User: The target is the bacterial transcriptional repressor SdpR: MARSPTTADAFAAIAEPRRREILGILAGGIGEAAERDVTWIVEELGWPQPQVSKHLGVLRKVGLVSVVRKGRRRMYSLNGEELRPVYEWVKAYERYWDHQLKRIKDRAEQMERESSLKERSSHSGRT

The starting nanobody, numbered sequentially, is: QVQLQESGGGLVQAGGSLRLSCAASGTTISNNESGWYRQAPGKEREFVATIDWDGLIFYADSVKGRFTISRDNAKNTVYLQMNSLKPEDTAVYYCAVQVFLQGPGASYVDYWGQGTQVTVSS

Modelled complex:
């Protein structure tokens, strides 16, 4: 049984944009569409088959995709649970981004109120 | 043109060993899935072992632990080391390469060798 990837393995694997694209198209499948052979992946991405095969190999070795033999085809599927280390790392920043967005919104609304009061004050101070 | 030439078959006593070779031309084995199938008299051709572009190997349950597939990319050759041979392993062994043809209607094409006879006597 293949080992589950470490946090470092998962991040190293997804650092490459082309591997993220492969994971993305595999993540879109449900049921029977959760498994795709190399032909489908090559057609979906439009890349040379050796490039697709190389990246699938990297993803398989770190455990982010699984492959099974069905008849004469090799069927690839996403091991989404193996992306949990990435998810947990990103999730830690969720509150930070929510907090920062709220601060930006509150600051913008405060500046709008101050600008309106300044405009009104300037207007009433003139004859 | 893709061509596959098997060699290494023959007659061997039960418990013995043979090593099959399949030299390929017209395609690069390291970019494709290749492997071995066998057909005994009166039976359907059956899967034995495959190795793909990233080195992933599958074996039929009947040969696990006894047969080892490998390849030499520099020689463009795939091998089947057959140990602990049994009379049930008697068959014509075929080399196969599955080549991906990219383009409109992309598909796999299977190429087969002529086969090499393996006979295991009791």
């Amino acid at each position: 049984m293949a080992r589950s990837p470490t946090t470092a393995d998962a991040f190293a694997a997804i650092a490459e944009p082309r591997r993220r694209e492969i994971l993305g198209i595999l993540a879109g499948g449900i049921g029977e569409a959760a498994e795709r052979d190399v032909t489908w992946i090559v057609e979906e991405l439009g890349w040379p088959q050796p490039q697709v095969s190389k990246h699938l190999g990297v993803l398989r070795k770190v455990g982010l995709v699984s492959v099974v033999r069905k008849g004469r085809r090799r069927m690839y599927s996403l091991n989404g649970e193996e992306l949990r280390p990435v998810y947990e790392w990103v999730k830690a920043y969720e509150r930070y981004w929510d907090h920062q967005l709220k601060r930006i919104k509150d600051r913008a609304e405060q500046m709008e109120r101050e600008s309106s009061l300044k405009e009104r004050s300037s207007h009433s101070g003139r004859t | 043109q893709v061509q596959l030439q098997e060699s290494g078959g023959g007659l061997v006593q039960a418990g013995g060993s043979l090593r099959l070779s399949c030299a390929a031309s017209g395609t690069t084995i390291s970019n494709n899935e290749s492997g071995w199938y066998r057909q005994a008299p009166g039976k359907e051709r059956e899967f034995v072992a495959t190795i793909d572009w990233d080195g992933l190997i599958f074996y039929a349950d009947s040969v696990k632990g006894r047969f080892t597939i490998s390849r030499d990319n520099a020689k463009n050759t795939v091998y089947l080391q057959m140990n602990s041979l049994k009379p049930e392993d008697t068959a014509v062994y075929y080399c196969a390469v599955q080549v991906f043809l990219q383009g409109p209607g992309a598909s796999y094409v299977d190429y087969w060798g002529q086969g090499t006879q393996v006979t295991v006597s009791s």

Advisor: Every structure here, and every gain, loss or tie in binding, is a computational estimate rather than a measurement.

User: The binder's Asp52, in CDR2, forms a salt bridge with the target's Arg74. True or false: aspartate 52 to serine weakens binding.

Advisor: False; predicted binding hardly shifts. Serine only grazes Arg74, so this bridge seems dispensable, perhaps because the binder's Glu33 also pairs with that arginine.

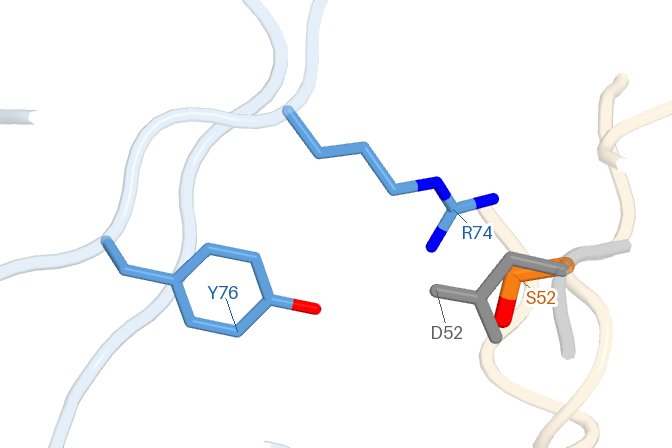
Aspartate 52 to serine near Arg74 and Tyr76, with the old side chain gray, the new one orange and target residues blue. Dashes in these pictures mark polar contacts in a single prediction; the text counts only contacts that most of the models share.

User: Ile51, in CDR2, just brushes the target's Arg74. Does the isoleucine 51 to methionine candidate bind less well than the starting design?

Advisor: No, it is predicted to bind about as well. Methionine is equally peripheral, and losing the contact between the binder's Trp112 and the target's Arg72 costs little. Neither candidate is kept.

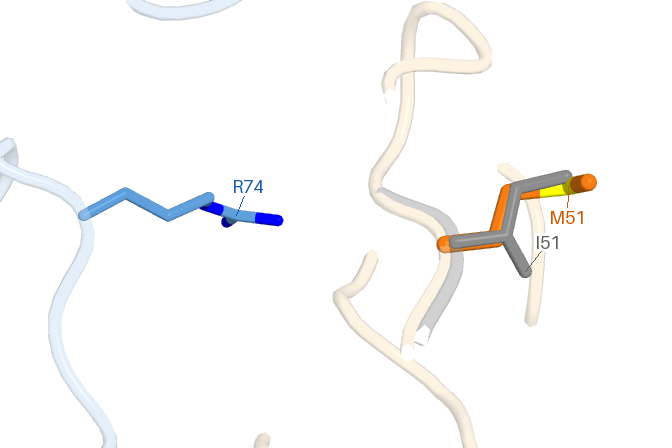
Isoleucine 51 to methionine beside the target's Arg74.

User: Phe58, in CDR2, lies against the target's Val68, Arg69 and Arg74. Can I order phenylalanine 58 to asparagine without losing binding?

Advisor: No, predicted binding drops sharply, with no reliable placement of the binder. A small polar amide probably cannot replace the ring's broad contact with the valine and arginine side chains.

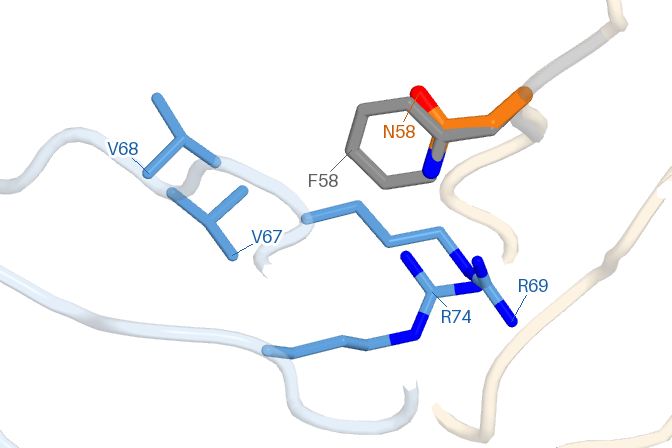
Phenylalanine 58 to asparagine, overlaid on the earlier pose, near the target's Val68, Arg69 and Arg74.

User: Asp54, in CDR2, touches the target's Gly57 and pairs with its Arg60. True or false: aspartate 54 to tyrosine weakens binding.

Advisor: True, in the prediction, and the pose becomes uncertain. Tyrosine removes the negative charge and may be too bulky against the target's helix.

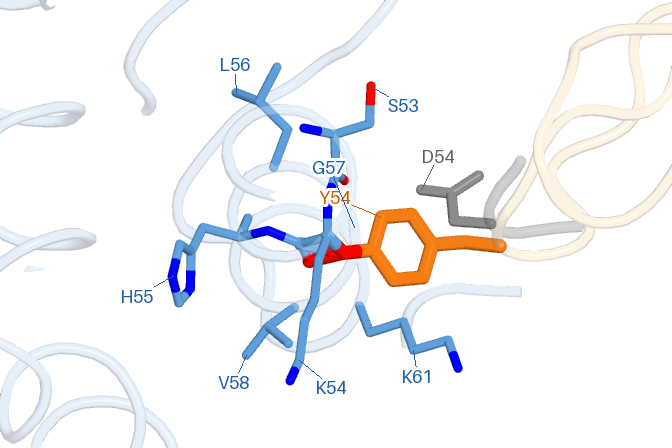
Aspartate 54 to tyrosine near the target's Ser53, Gly57 and Lys61.

User: Take aspartate 52 to glutamate with aspartate 54 to isoleucine, changing the partners of the target's Arg74 and Arg60. Does this bind less well than the best design so far?

Advisor: Yes, far less well by prediction, with no dependable pose. Lost charge at 54 or extra length at 52 could be responsible.

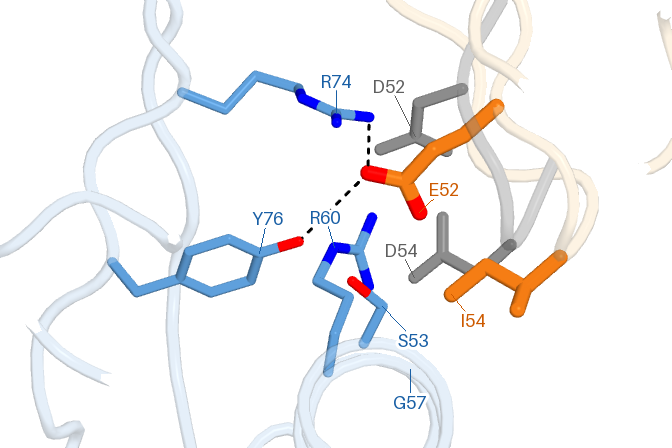
Aspartate 52 to glutamate and aspartate 54 to isoleucine near the target's Arg60 and Arg74.

User: Thr50, in CDR2, hydrogen-bonds to the target's Arg74. Is threonine 50 to methionine safe to order?

Advisor: No, binding is expected to fall, and the placement is uncertain. Methionine lacks the hydroxyl and may crowd the arginine.

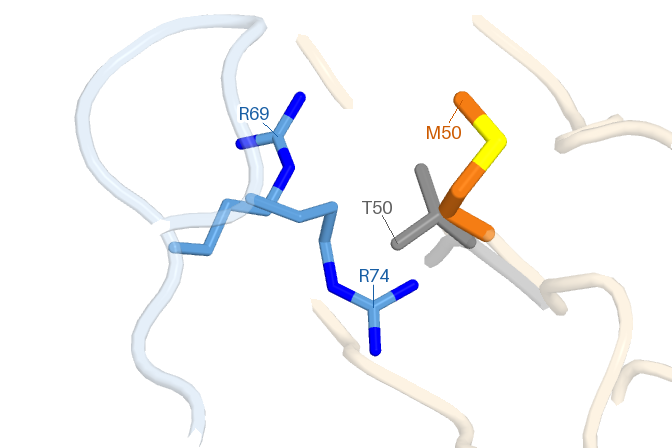
Threonine 50 to methionine near the target's Arg69 and Arg74.

User: Gln102, in CDR3, touches the target's Val42 and Pro48 and hydrogen-bonds to the backbone of Trp47 and Gln49. True or false: glutamine 102 to serine, with aspartate 54 to proline at the Arg60 bridge, weakens binding.

Advisor: True; the predicted loss is large, and no convincing complex emerges. Serine may not reach that backbone, while proline removes a charge and constrains CDR2. Either could matter.

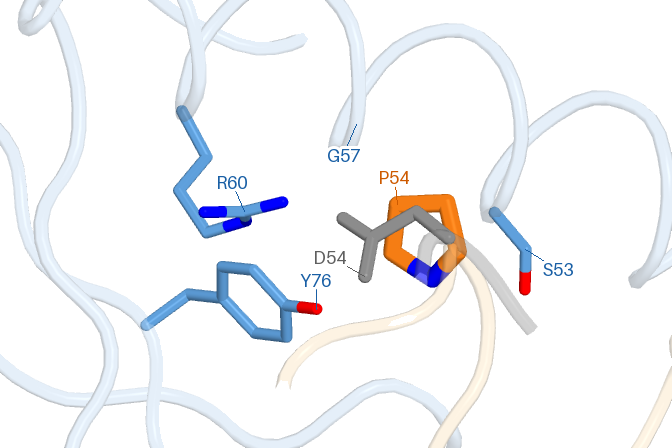
Aspartate 54 to proline, overlaid on the earlier pose, near the target's Gly57 and Arg60.

User: In CDR3, Phe100 rests on the target's Thr39, Val42 and Gln49, and Asp110 pairs with its Arg72. Does phenylalanine 100 to methionine with aspartate 110 to threonine bind less well?

Advisor: No, about equally in the prediction. Methionine keeps those contacts and adds the target's Val38, threonine nearly lets go of Arg72, and new backbone hydrogen bonds appear elsewhere. Gains and losses may cancel; the starting design stays.

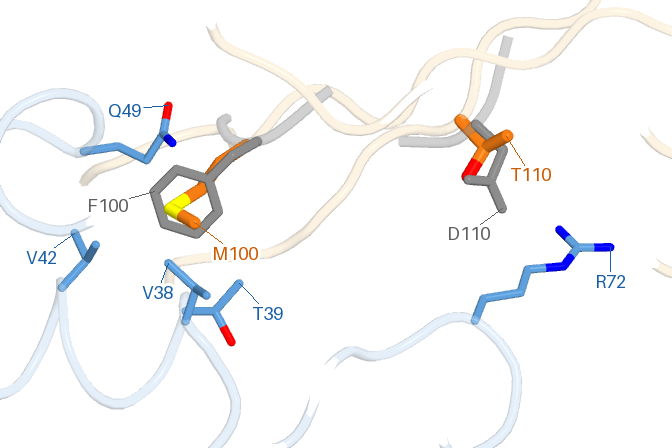
Phenylalanine 100 to methionine and aspartate 110 to threonine near the target's Val38, Val42 and Arg72.

User: Ala106, in CDR3, sits against the target's Glu43 and hydrogen-bonds to it through the backbone. Can I order alanine 106 to tyrosine without losing binding?

Advisor: No, predicted binding declines and the pose is unreliable. The large ring may not fit so close to the helix.

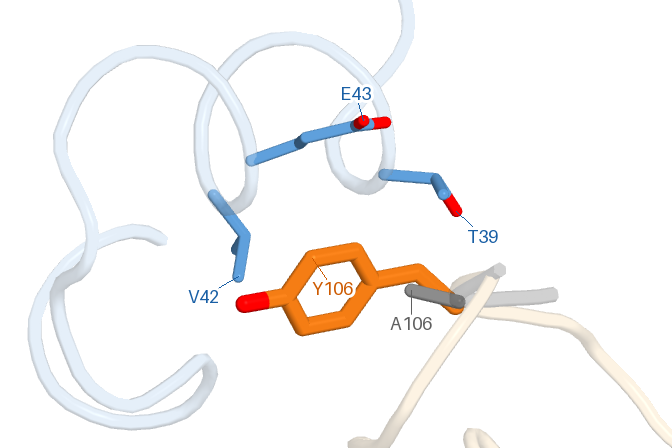
Alanine 106 to tyrosine near the target's Thr39, Val42 and Glu43.

User: Leu56, in CDR2, contacts the target's Arg60 and Val67. True or false: leucine 56 to phenylalanine weakens binding.

Advisor: False, predicted binding strengthens, making this the best design so far. Phenylalanine keeps both contacts, and its backbone hydrogen-bonds to the target's Arg74. The flat ring probably covers the arginine and valine better.

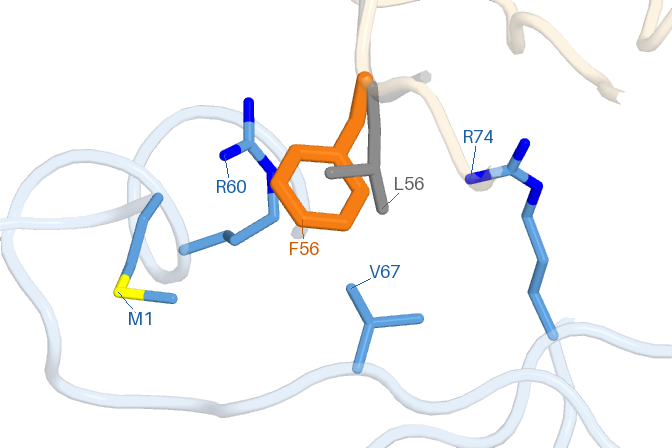
Leucine 56 to phenylalanine near the target's Arg60, Val67 and Arg74.

User: Ala106 now only skims the target's Thr39 and Glu43. Does the alanine 106 to proline candidate bind less well than the best design so far?

Advisor: Yes, much less well by prediction, without a trustworthy pose. Proline restricts the backbone and removes its amide hydrogen, which may not suit the loop as it stands.

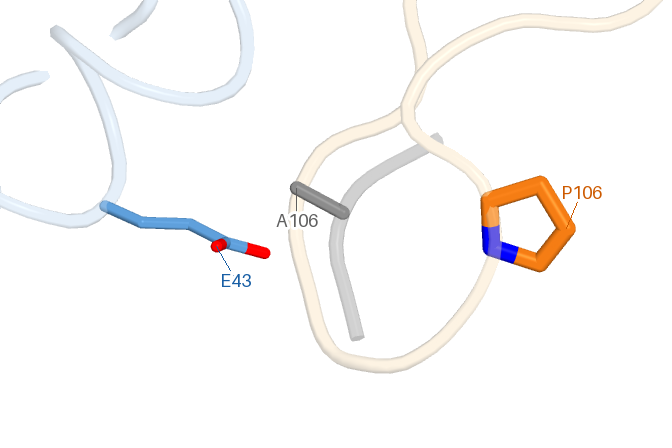
Alanine 106 to proline, overlaid on the earlier pose, beside the target's Glu43.

User: Phe56 covers the target's Arg60 and Val67, while neighboring Ile57 makes no lasting contact. Could I safely order phenylalanine 56 to leucine with isoleucine 57 to threonine?

Advisor: No, binding is expected to drop. Leucine keeps both contacts but loses the backbone bond to the target's Arg74, and threonine stays clear of the target. Undoing the earlier gain is the likely cause, though threonine may contribute.

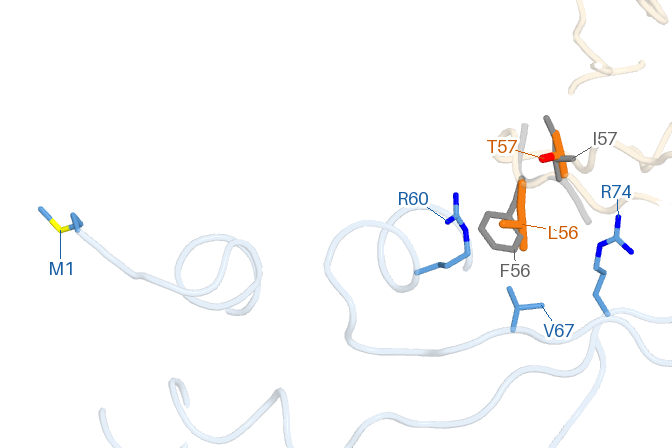
Phenylalanine 56 to leucine and isoleucine 57 to threonine near the target's Arg60, Val67 and Arg74.

User: Gly105 and Ala106 both lightly touch the target's Glu43. True or false: glycine 105 to proline with alanine 106 to proline weakens binding.

Advisor: False, predicted binding improves, and both mutations are carried forward. Pro105 stays marginal, but Pro106 settles on the target's Thr39, Val42 and Glu43, and the binder's Asp54 gains a bridge to the target's Lys61. Since Pro106 alone fares badly, Pro105 may shape the loop to accommodate it.

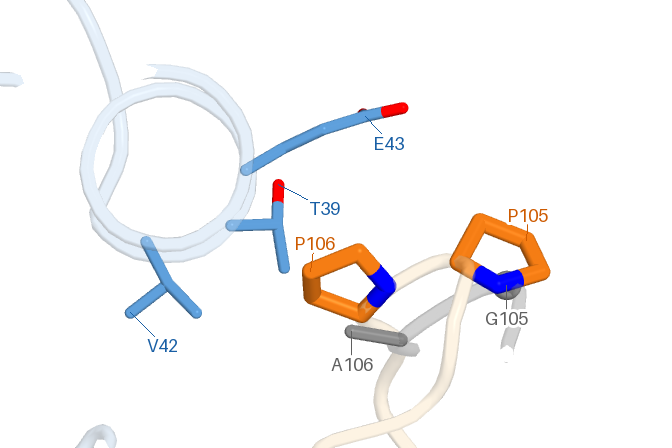
Glycine 105 to proline and alanine 106 to proline near the target's Thr39, Val42 and Glu43.

User: Does aspartate 54 to glutamate with proline 106 to isoleucine, altering those bridges and that helix contact, bind less well than the best design so far?

Advisor: Yes, the computed loss is large. Glutamate pairs with the target's Lys61 but not Arg60. Isoleucine touches the same residues as proline, yet the binder's Tyr108 leaves the target's Thr39. The missing bridge or a looser loop could explain it.

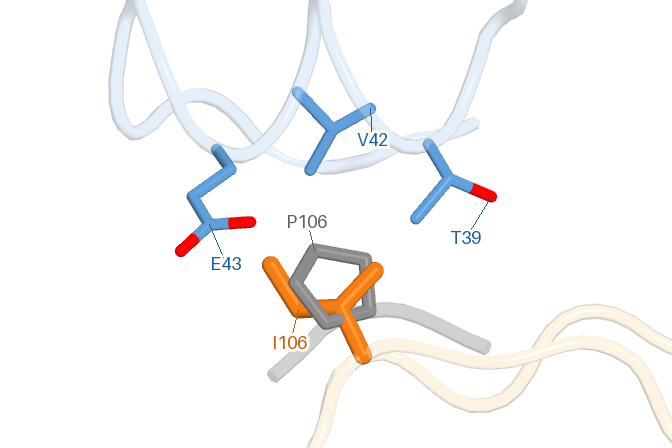
Proline 106 to isoleucine near the target's Thr39, Val42 and Glu43.

User: Asp54 pairs with the target's Arg60 and Lys61, and Phe100 covers its Val38, Thr39, Val42 and Gln49. Can I order aspartate 54 to isoleucine with phenylalanine 100 to alanine without worry?

Advisor: No, predicted binding falls steeply, with no credible pose. Charge pairing and hydrophobic surface go together, so neither can be blamed alone.

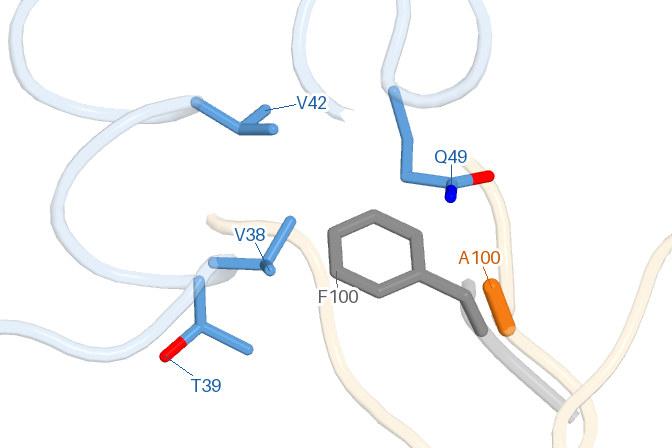
Phenylalanine 100 to alanine, overlaid on the earlier pose, near the target's Val38, Thr39, Val42 and Gln49.

User: True or false: aspartate 52 to glycine with aspartate 54 to histidine, replacing partners of the target's Arg74, Arg60 and Lys61, weakens binding.

Advisor: True, greatly so in the prediction, and the placement is unresolved. Serine's tolerance at 52 points toward position 54, though glycine could also loosen CDR2.

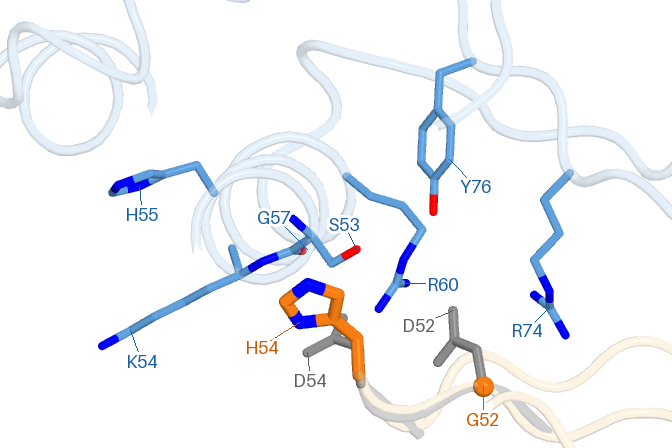
Aspartate 52 to glycine and aspartate 54 to histidine, overlaid on the earlier pose, near the target's Arg60 and Arg74.

User: Gln98, in CDR3, hydrogen-bonds to the backbone of the target's Arg72, and Phe100 covers the patch around its Val38. Does glutamine 98 to phenylalanine with phenylalanine 100 to isoleucine bind less well?

Advisor: No, it is predicted to bind better and becomes the best design so far. Phe98 lies against Arg72, while Ile100 keeps the target's Val38, Thr39 and Gln49 but not Val42. The binder's Thr50 and Trp53 gain hydrogen bonds to the target's Arg74 and Ser53. Ring contact with the arginine may help, but neither mutation is tested alone.

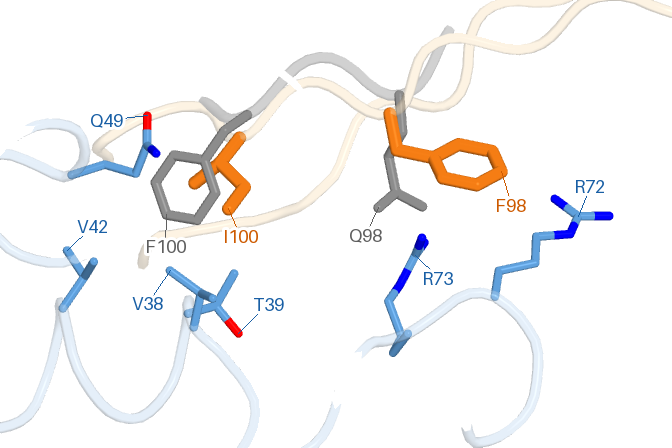
Glutamine 98 to phenylalanine and phenylalanine 100 to isoleucine near the target's Val38, Gln49 and Arg72.

User: Glu33, in CDR1, and Asp52 both pair with the target's Arg74. Can I order glutamate 33 to phenylalanine with aspartate 52 to asparagine and keep binding?

Advisor: No, a large drop is predicted, with no settled pose. Arg74 loses both acidic partners, and the ring may also crowd it.

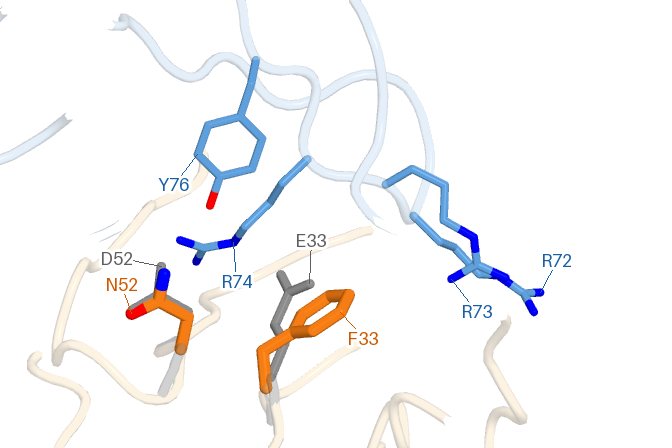
Glutamate 33 to phenylalanine and aspartate 52 to asparagine, overlaid on the earlier pose, near the target's Arg74.

User: Which design is best overall?

Advisor: The one carrying Phe56, Phe98, Ile100, Pro105 and Pro106. It is predicted to bind far better than the start, with a confidently modelled interface. Its sequence is: QVQLQESGGGLVQAGGSLRLSCAASGTTISNNESGWYRQAPGKEREFVATIDWDGFIFYADSVKGRFTISRDNAKNTVYLQMNSLKPEDTAVYYCAVFVILQGPPPSYVDYWGQGTQVTVSS

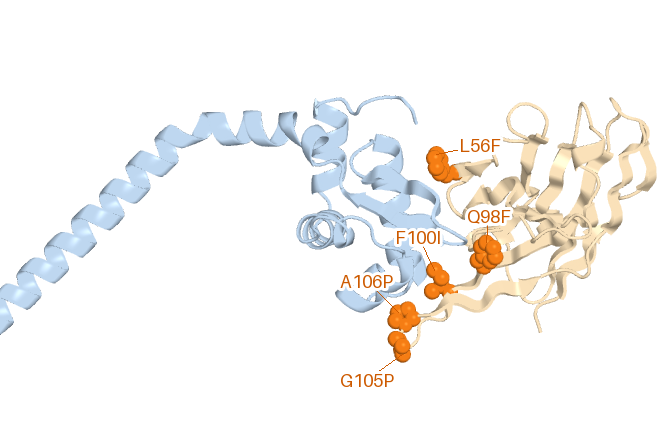
The final complex, with the target pale blue, the binder pale orange and the changed side chains as orange spheres.

User: What does SdpR want from a binder?

Advisor: The predictions favor acids and aromatic rings against its basic surface. Around the target's Arg74, they favor Glu33, Asp52 and the small hydroxyl of Thr50, though Asp52 alone can give way to serine. Asp54 suits the target's Arg60, and every candidate replacing it fares worse. Phenylalanines at 56 and 58 cover the target's Val67 and nearby arginines.

In CDR3, they favor a hydrophobic side chain at 100 against the target's Val38 and Thr39, with Phe98 against its Arg72, Gln102 reaching its backbone, and prolines at 105 and 106 together. They argue against proline at 106 alone, bulk at 50 or 106, a small polar residue at 58, and removing both acids from around Arg74.